Client: The target is the 3-hydroxyacyl-ACP dehydratase FabZ from Eubacteriales: MMEKEEIKKILPHREPLLLVDRVTELQLPDRIEAEVDIQKDWQIFQGHFPEQPILPGIYIMESMAQTADILLLLSEQNRGKLPLFFQVSQMRFYHPVYPGARLYLSAQLISDAGNGMYDCRVTAKTDAGRAAVGVITLAMKAKSE

The starting minibinder is: GSDEFERYFRANYDAYLEFARAAIELYGPAQFERFLPVFVAEFRSYGVPTSDAEAFFRSLYRDVNS

Predicted complex (target, then binder):
């Protein structure tokens, strides 16, 4: 199990954009499972429907993308690169994600174009069921410093 | 209804702005624009027309850059 401090050594993302708490399963190069605990005190919940707060889909999508980024950045050819979000296809949102939920994330590598572009099938679910599914295309770009 | 969507936009704007700023800082503005289809898909599920979802998104982009 990889915890957030190790994740920070892999991902360039930082608060408030870092949306993965831990990696729970890793099957390189093909598959990863991760989790994020959705905090009740996040600012987005104060007005995102006063009678019933829900996590916006953009946060769910970003969590799934970061899960896929971890998988890809653990490959030696991609180590230290900047993961860029290229496109989303077939993204669908199902069960709402509520404050306090644990979001279970998965990413599976389905295409390696050989030019630093990757397609991953991504999913998110809670104890209540499927929250989102989709295919995202990620680009791994060398950093300039 | 529409009153709920107005409260949604107002109450959540600062949190979305914080997200947008972090995303633009890390990925650059061109990458942030690729999030537009996700915004539209979610907002349409709430009954928000595409043009309103796009206007909300453009307001975020403008405000991060000002």
């Amino acid at each position: 199990m990889m915890e957030k401090e190790e994740i920070k050594k892999i991902l360039p993302h930082r608060e408030p954009l870092l949306l993965v708490d831990r990696v729970t399963e890793l099957q390189l190069p093909d598959r990863i499972e991760a989790e994020v605990d959705i905090q009740k005190d996040w600012q987005i919940f104060q007005g995102h429907f006063p009678e019933q707060p829900i996590l916006p889909g953009i946060y769910i999508m970003e969590s799934m993308a970061q899960t896929a980024d971890i998988l890809l950045l653990l490959s030696e050819q991609n180590r230290g690169k900047l993961p860029l979000f290229f496109q989303v296809s077939q993204m669908r949102f199902y069960h709402p994600v509520y404050p306090g939920a644990r979001l279970y994330l998965s990413a599976q590598l389905i295409s390696d174009a050989g030019n630093g572009m990757y397609d991953c099938r991504v999913t998110a679910k809670t104890d209540a069921g499927r929250a989102a599914v989709g295919v995202i295309t990620l680009a791994m770009k060398a950093k300039s410093e | 209804g529409s009153d709920e969507f107005e409260r949604y936009f107002r109450a959540n704007y600062d949190a979305y702005l914080e997200f947008a700023r972090a995303a633009i800082e890390l990925y650059g503005p061109a990458q942030f624009e690729r999030f537009l289809p996700v915004f539209v898909a979610e907002f349409r599920s709430y009954g928000v027309p595409t043009s309103d979802a796009e206007a909300f998104f453009r307001s975020l982009y403008r405000d991060v850059n000002s």

Consultant: Every structure and every effect on binding here comes from computation, not from an experiment.

Client: The first trial is A23L, in the binder's first helix, where the alanine grazes target L17. What's it likely to do to binding?

Consultant: Likely nothing. The variant can't be placed reliably, so it's unclear whether leucine reaches further. The starting design remains the parent, our best so far.

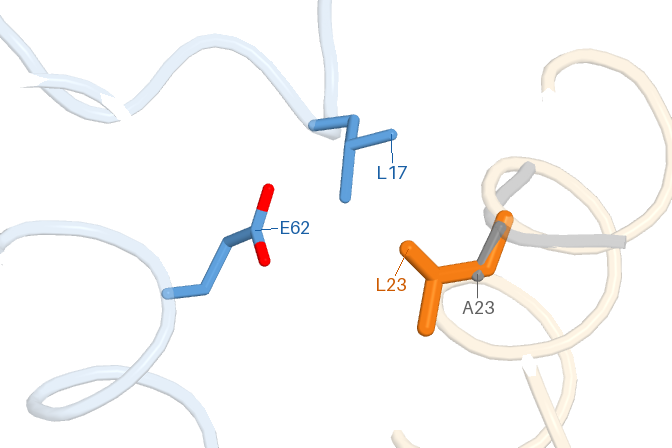
A23L near target L17 and E62, with the old side chain gray, the new one orange and target residues blue. Here and below, any dashes link polar atoms that lie close in one sampled model; the discussion ignores those that don't recur across predictions.

Client: In the binder's second helix, F35 rests against target I58, M61 and F85. Is F35W likely to make it stickier?

Consultant: No, likely unchanged. Its pose is uncertain, and nothing suggests that a larger ring makes better use of this hydrophobic patch.

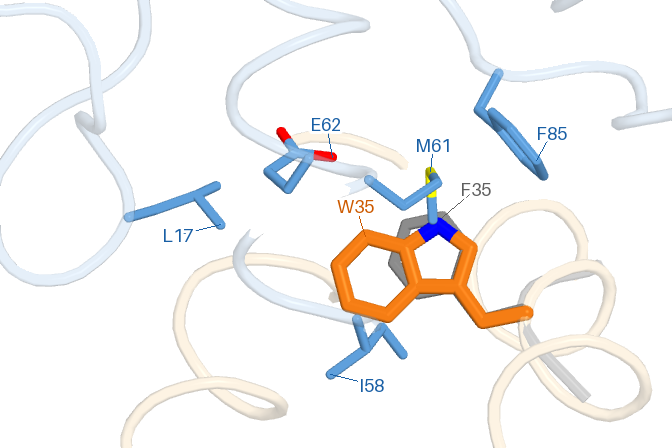
F35W with target L17, I58, M61, E62 and F85.

Client: Binder Q31 lies against target L84 and F85, hydrogen-bonding to the F85 backbone. What's the verdict on Q31E?

Consultant: Neutral, with predicted binding unchanged. Glutamate only brushes those residues, the hydrogen bond goes, and binder F35 leaves target I58. Glutamate lacks glutamine's amide donor, which may explain the lost bond, but these contacts seem dispensable.

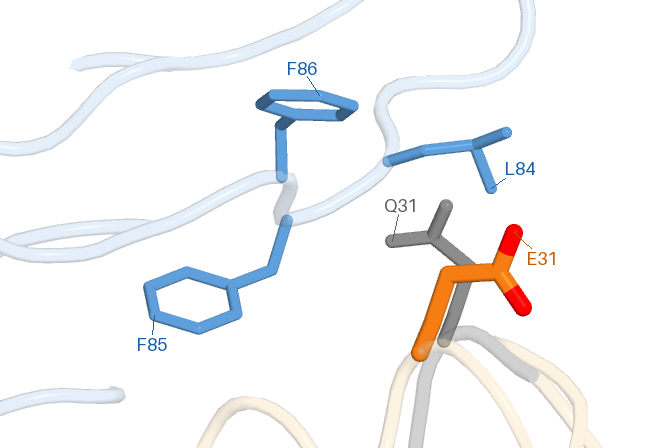
Q31E with target L84, F85 and F86.

Client: Binder Y27 hydrogen-bonds to target H13 and E62, while R34 lies along target F85 and F86 and bonds to the F86 backbone. Would a variant with Y27I and R34W be preferred over the parent?

Consultant: No, the parent is predicted to bind better. There's no dependable pose. Isoleucine can't make tyrosine's hydrogen bonds, and tryptophan may fit poorly where a flexible arginine sat, so either swap could be responsible.

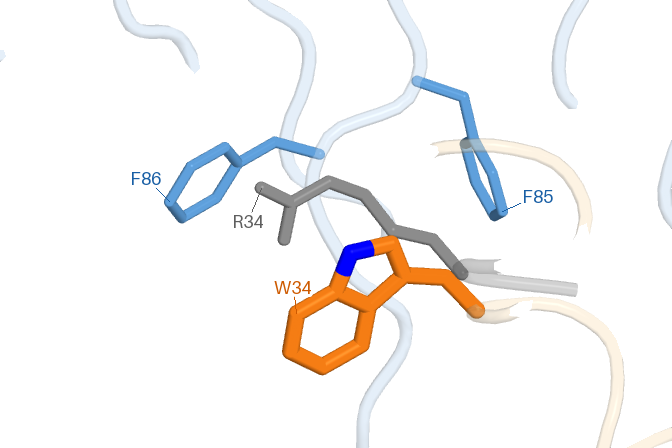
R34W with target F85 and F86.

Client: What's R34S likely to do on its own, given arginine's hold on target F85 and F86?

Consultant: Likely nothing. Serine just skims target F85, F86 and Q87. Binder Q31 loses target L84 and its bond to F85, while binder Y27 settles against target E62. The arginine appears replaceable despite its contacts.

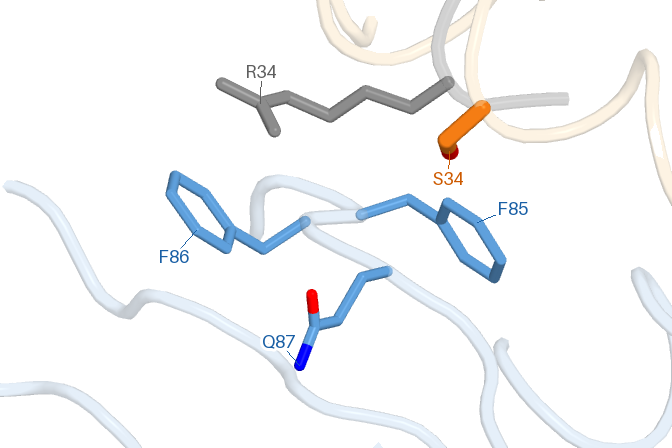
R34S with target F85, F86 and Q87.

Client: Binder A22 touches target L17, and L26 touches both H13 and L17. Are A22E and L26V together likely to make it stickier?

Consultant: No, likely less sticky. The geometry is unresolved. A charge beside the target's leucine could be unwelcome, and valine is shorter and less suited to a helix, but I can't separate the effects.

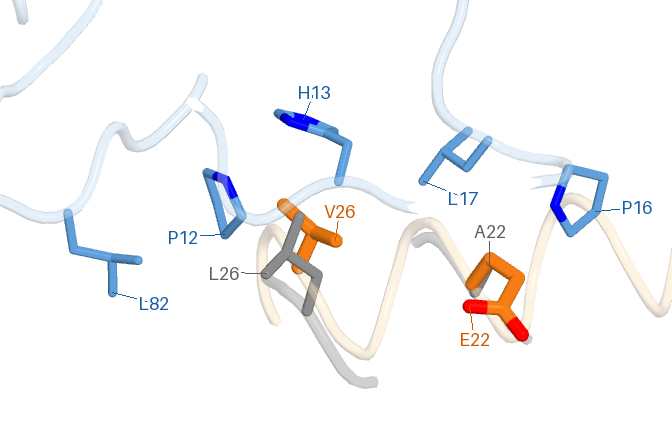
A22E and L26V with target P12, H13, P16, L17 and L82.

Client: Binder E42 sits against target P56 and G57, hydrogen-bonding to the G57 backbone. What's the verdict on E42K?

Consultant: Unfavourable, with weaker predicted binding. No trustworthy pose emerges. Glutamate can accept a hydrogen bond from a backbone NH and lysine can't, so the swap probably removes an anchor.

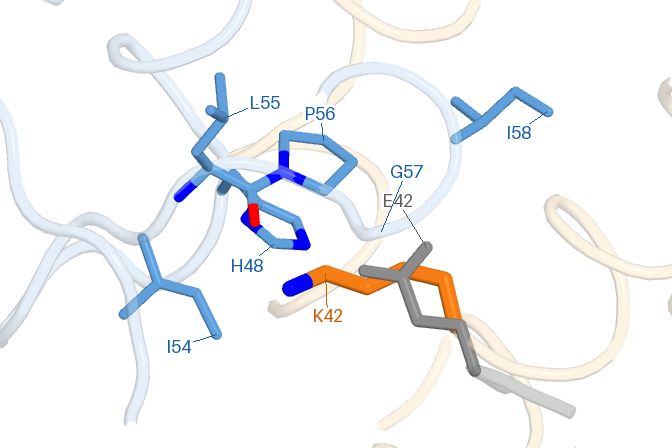
E42K laid onto the parent's pose, with target H48, I54, P56, G57 and I58.

Client: Back to binder Q31, with its contacts to target L84 and F85. Would Q31M be preferred over the parent?

Consultant: No, neither is predicted to bind better. Methionine's placement is uncertain. With both an acidic and a greasy replacement tolerated, this position seems undemanding.

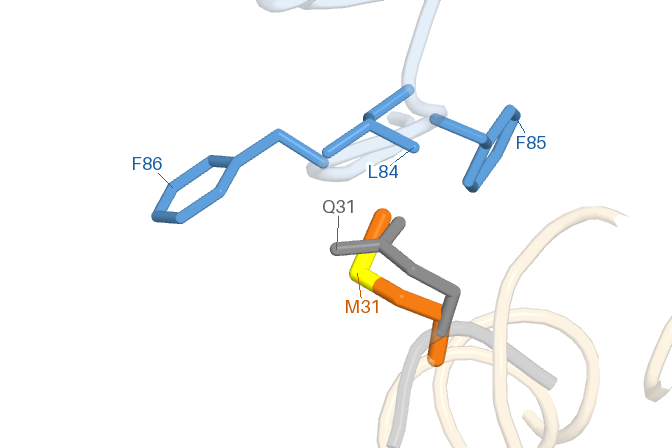
Q31M with target L84, F85 and F86.

Client: In the first helix, Y8 leans on target F49, and Y16 on target P56 and I58. What are Y8F and Y16D together likely to do?

Consultant: Likely diminish binding. The complex can't be modelled with confidence. Y8F removes only a hydroxyl, whereas Y16D trades a ring for a short, charged group beside hydrophobic residues. I suspect the latter, though this pair can't establish it.

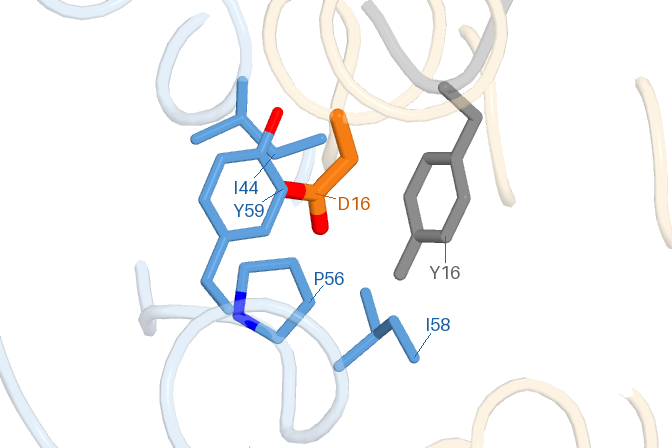
Y16D laid onto the parent's pose, with target I44, P56, I58 and Y59.

Client: Binder V38 nestles among target I58, M61, V88 and F93. Is V38A likely to make it stickier?

Consultant: No, likely unchanged. Trimming such a well-surrounded side chain might be expected to cost something, and without a reliable pose I can't explain why it doesn't.

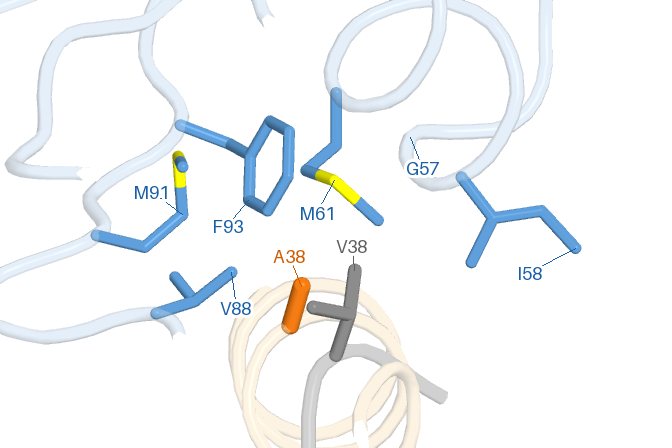
V38A with target I58, M61, V88, M91 and F93.

Client: What's the verdict on L26Y, replacing the leucine against target H13 and L17?

Consultant: Neutral: predicted binding holds steady. Tyrosine keeps both partners and adds target P12. Binder N12 and Y27 gain packing on target G47 and E62 respectively, but binder Y16 loses target I58. The gains and loss may cancel.

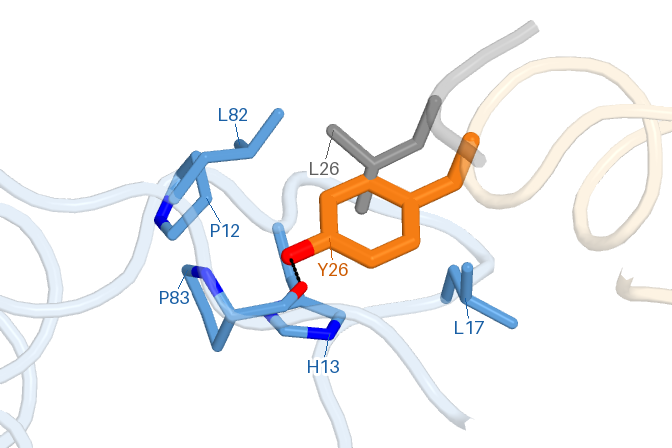
L26Y with target P12, H13, L17, L82 and P83.

Client: Binder E4, early in the first helix, has no lasting contact with the target. Would E4W be preferred over the parent?

Consultant: No, they're expected to bind about equally. The pose is unclear, with no sign that tryptophan finds a useful partner. Nothing has been carried forward so far.

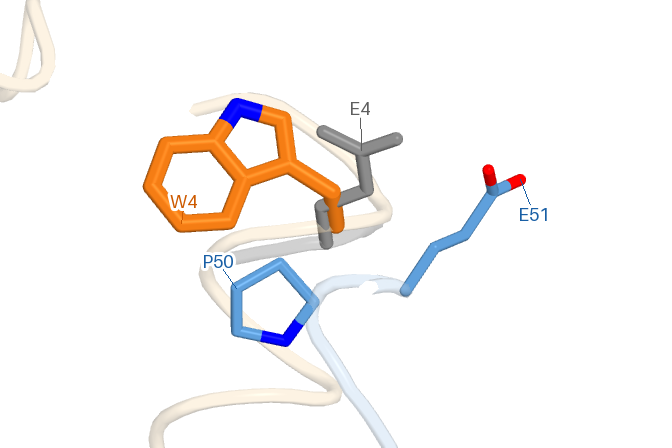
E4W with target P50 and E51.

Client: What's F35Y likely to do, where the binder's phenylalanine meets target I58, M61 and F85?

Consultant: Likely enhance binding. Tyrosine retains that packing and adds a hydrogen bond to target E62, while binder Y27 gains target L84. The ring apparently still suits the hydrophobic patch, and its hydroxyl reaches the neighbouring carboxylate. Tryptophan, which brought no gain, has its donor in a different place. F35Y joins the parent.

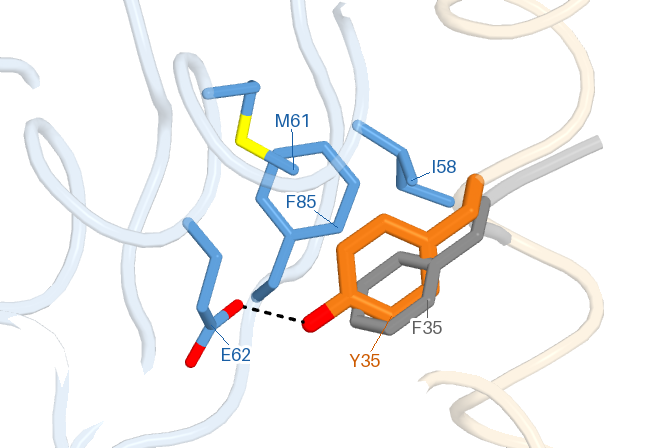
F35Y with target I58, M61, E62 and F85.

Client: Binder L26 contacts target H13 and L17, while D52, in the third helix, has no steady partner. Are L26N and D52S together likely to make it stickier?

Consultant: Yes, likely much stickier. N26 keeps only target L17, and S52 stays off the interface. Binder Y27 now packs against target H13 and L17, giving up L84, and binder S45 hydrogen-bonds to the target's F93 backbone. A salt bridge from binder R7 to target E51 disappears. Asparagine may let Y27 settle in, but neither swap is tested alone, so they share the credit. Both are kept.

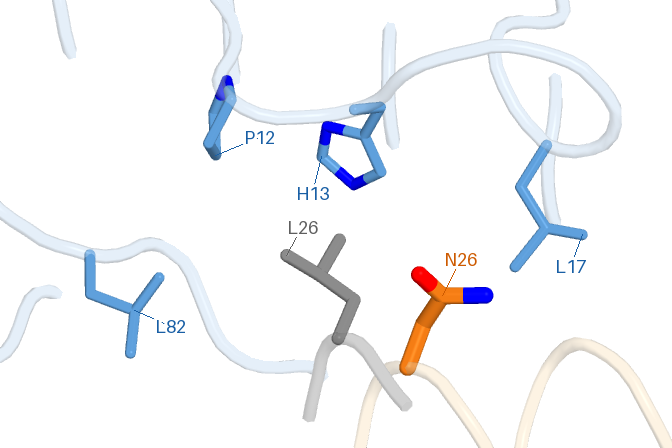
L26N with target P12, H13, L17 and L82.

Client: In this parent, first-helix D14 touches and hydrogen-bonds to target H48, and third-helix Y61 makes no steady target contact. What's the verdict on D14P with Y61L?

Consultant: Favourable: predicted binding improves. Neither new residue holds onto the target, though binder N12 gains packing on target F49. The contacts don't really explain the result. Proline might reshape the first helix, or leucine might alter the binder's own packing. Both swaps enter the parent.

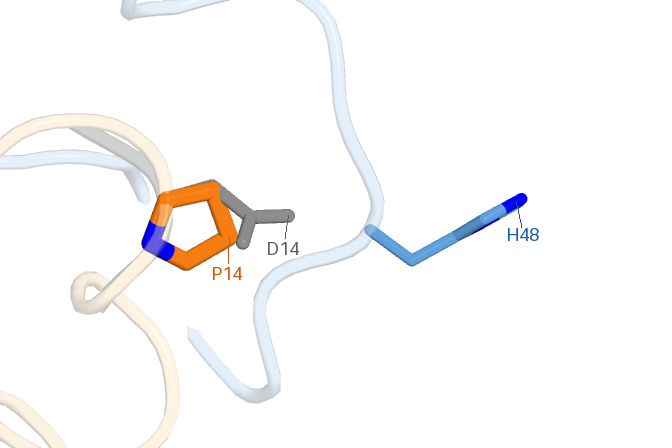
D14P with target H48.

Client: Binder N12 now lies against target F49 and hydrogen-bonds to the I54 backbone, while binder F39 touches target I58. Would N12R with F39V be preferred over the parent?

Consultant: No, neither has a predicted edge. R12 keeps F49 but loses the hydrogen bond, and V39 hardly reaches I58. Binder A41 and E42 pick up target F93 and P56 respectively. Binder A11 loses target P50, and binder Y46 loses target F93 and its bond to the Y94 backbone. It looks like an even trade, and the parent stays.

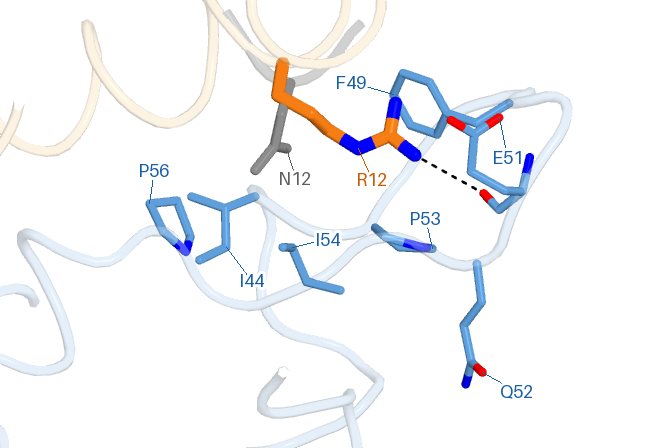
N12R with target I44, F49, E51, I54 and P56.

Client: What's N12R alone likely to do, replacing that asparagine at target F49 and I54?

Consultant: Likely diminish binding. Arginine again keeps F49 without the backbone bond, and binder Y46 again loses target F93 and Y94. Short asparagine probably fits that backbone site better. The comparison suggests that F39V offsets the damage in the paired variant, though it doesn't show that F39V would help alone.

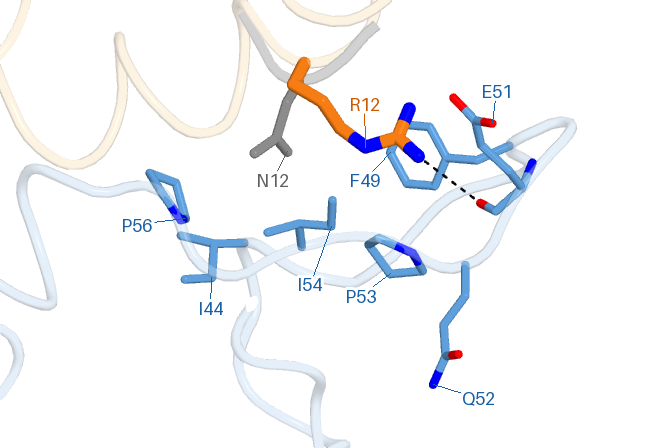
N12R alone, with target I44, F49, E51, I54 and P56.

Client: Binder A23 still makes only glancing contact with target L17. Is A23V likely to make it stickier?

Consultant: No, likely less sticky. Valine gets no better grip on L17. Binder N26 loses that leucine, and binder Y27 loses its packing and hydrogen bond with target H13, gaining L84 instead. Branching close to the backbone may disturb these neighbours. Leucine was tolerated, albeit in an earlier parent, so size alone may not be the problem.

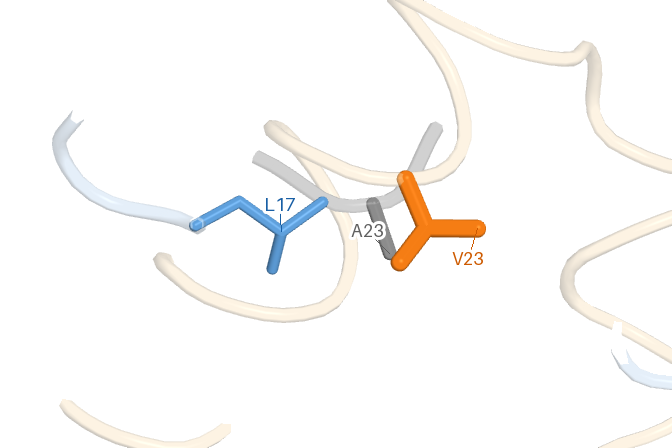
A23V with target L17.

Client: Binder Y16 rests on target P56 and I58, while T50, in the third helix, has no persistent partner. What's the verdict on Y16D with T50E?

Consultant: Very unfavourable, with much weaker predicted binding. There's no credible pose to inspect. Both variants containing Y16D do worse, which suggests that aspartate suits this hydrophobic surface poorly, although it never appears alone and T50E may contribute.

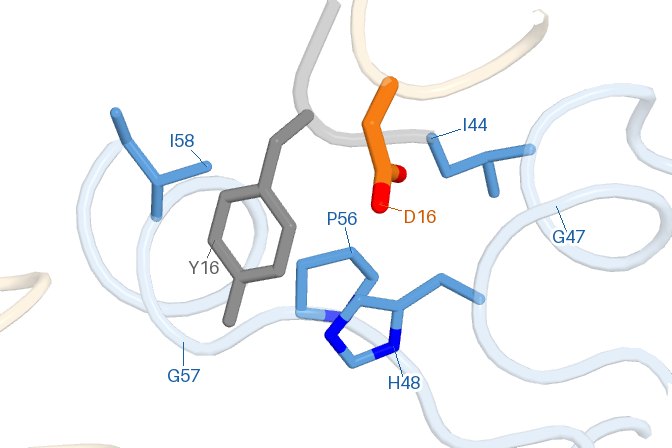
Y16D with target I44, H48, P56, G57 and I58.

Client: Which design comes out best overall?

Consultant: The one carrying D14P, L26N, F35Y, D52S and Y61L. It has a confidently modelled interface and is predicted to bind far better than the start.

Its sequence is: GSDEFERYFRANYPAYLEFARAAIENYGPAQFERYLPVFVAEFRSYGVPTSSAEAFFRSLLRDVNS

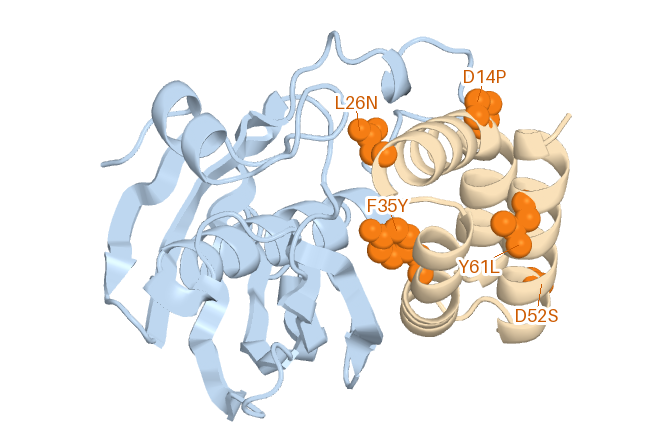
The final complex, with the target pale blue, the binder pale orange and side chains that differ from the start as orange spheres.

Client: So what does this target want from a binder?

Consultant: The predictions favour hydrophobic side chains over the target's P56, I58, M61 and L17, supplied by binder Y16, F19, Y35 and V38, though position 38 tolerates alanine and F19 is untested. They also favour precisely placed hydrogen bonds. Tyrosine at binder position 35 is the clearest case, reaching target E62, while binder Y27 engages both E62 and H13.

The target's exposed backbone appears to suit asparagine at binder position 12 and glutamate at 42, bonding to I54 and G57. Binder S45 and Y46 add bonds to the backbone of target F93 and Y94. Binder positions 31 and 34 are more forgiving. N26, S52, P14 and L61 are worth keeping in the binder, but their support comes only in pairs.

The predictions argue against lysine at binder position 42, arginine alone at 12, valine at 23 and probably aspartate at 16. Extra bulk by itself brings no predicted gain at 4, 23, 26 or 35, so the better bet is to preserve the hydrophobic packing and add polar groups where a partner is within reach.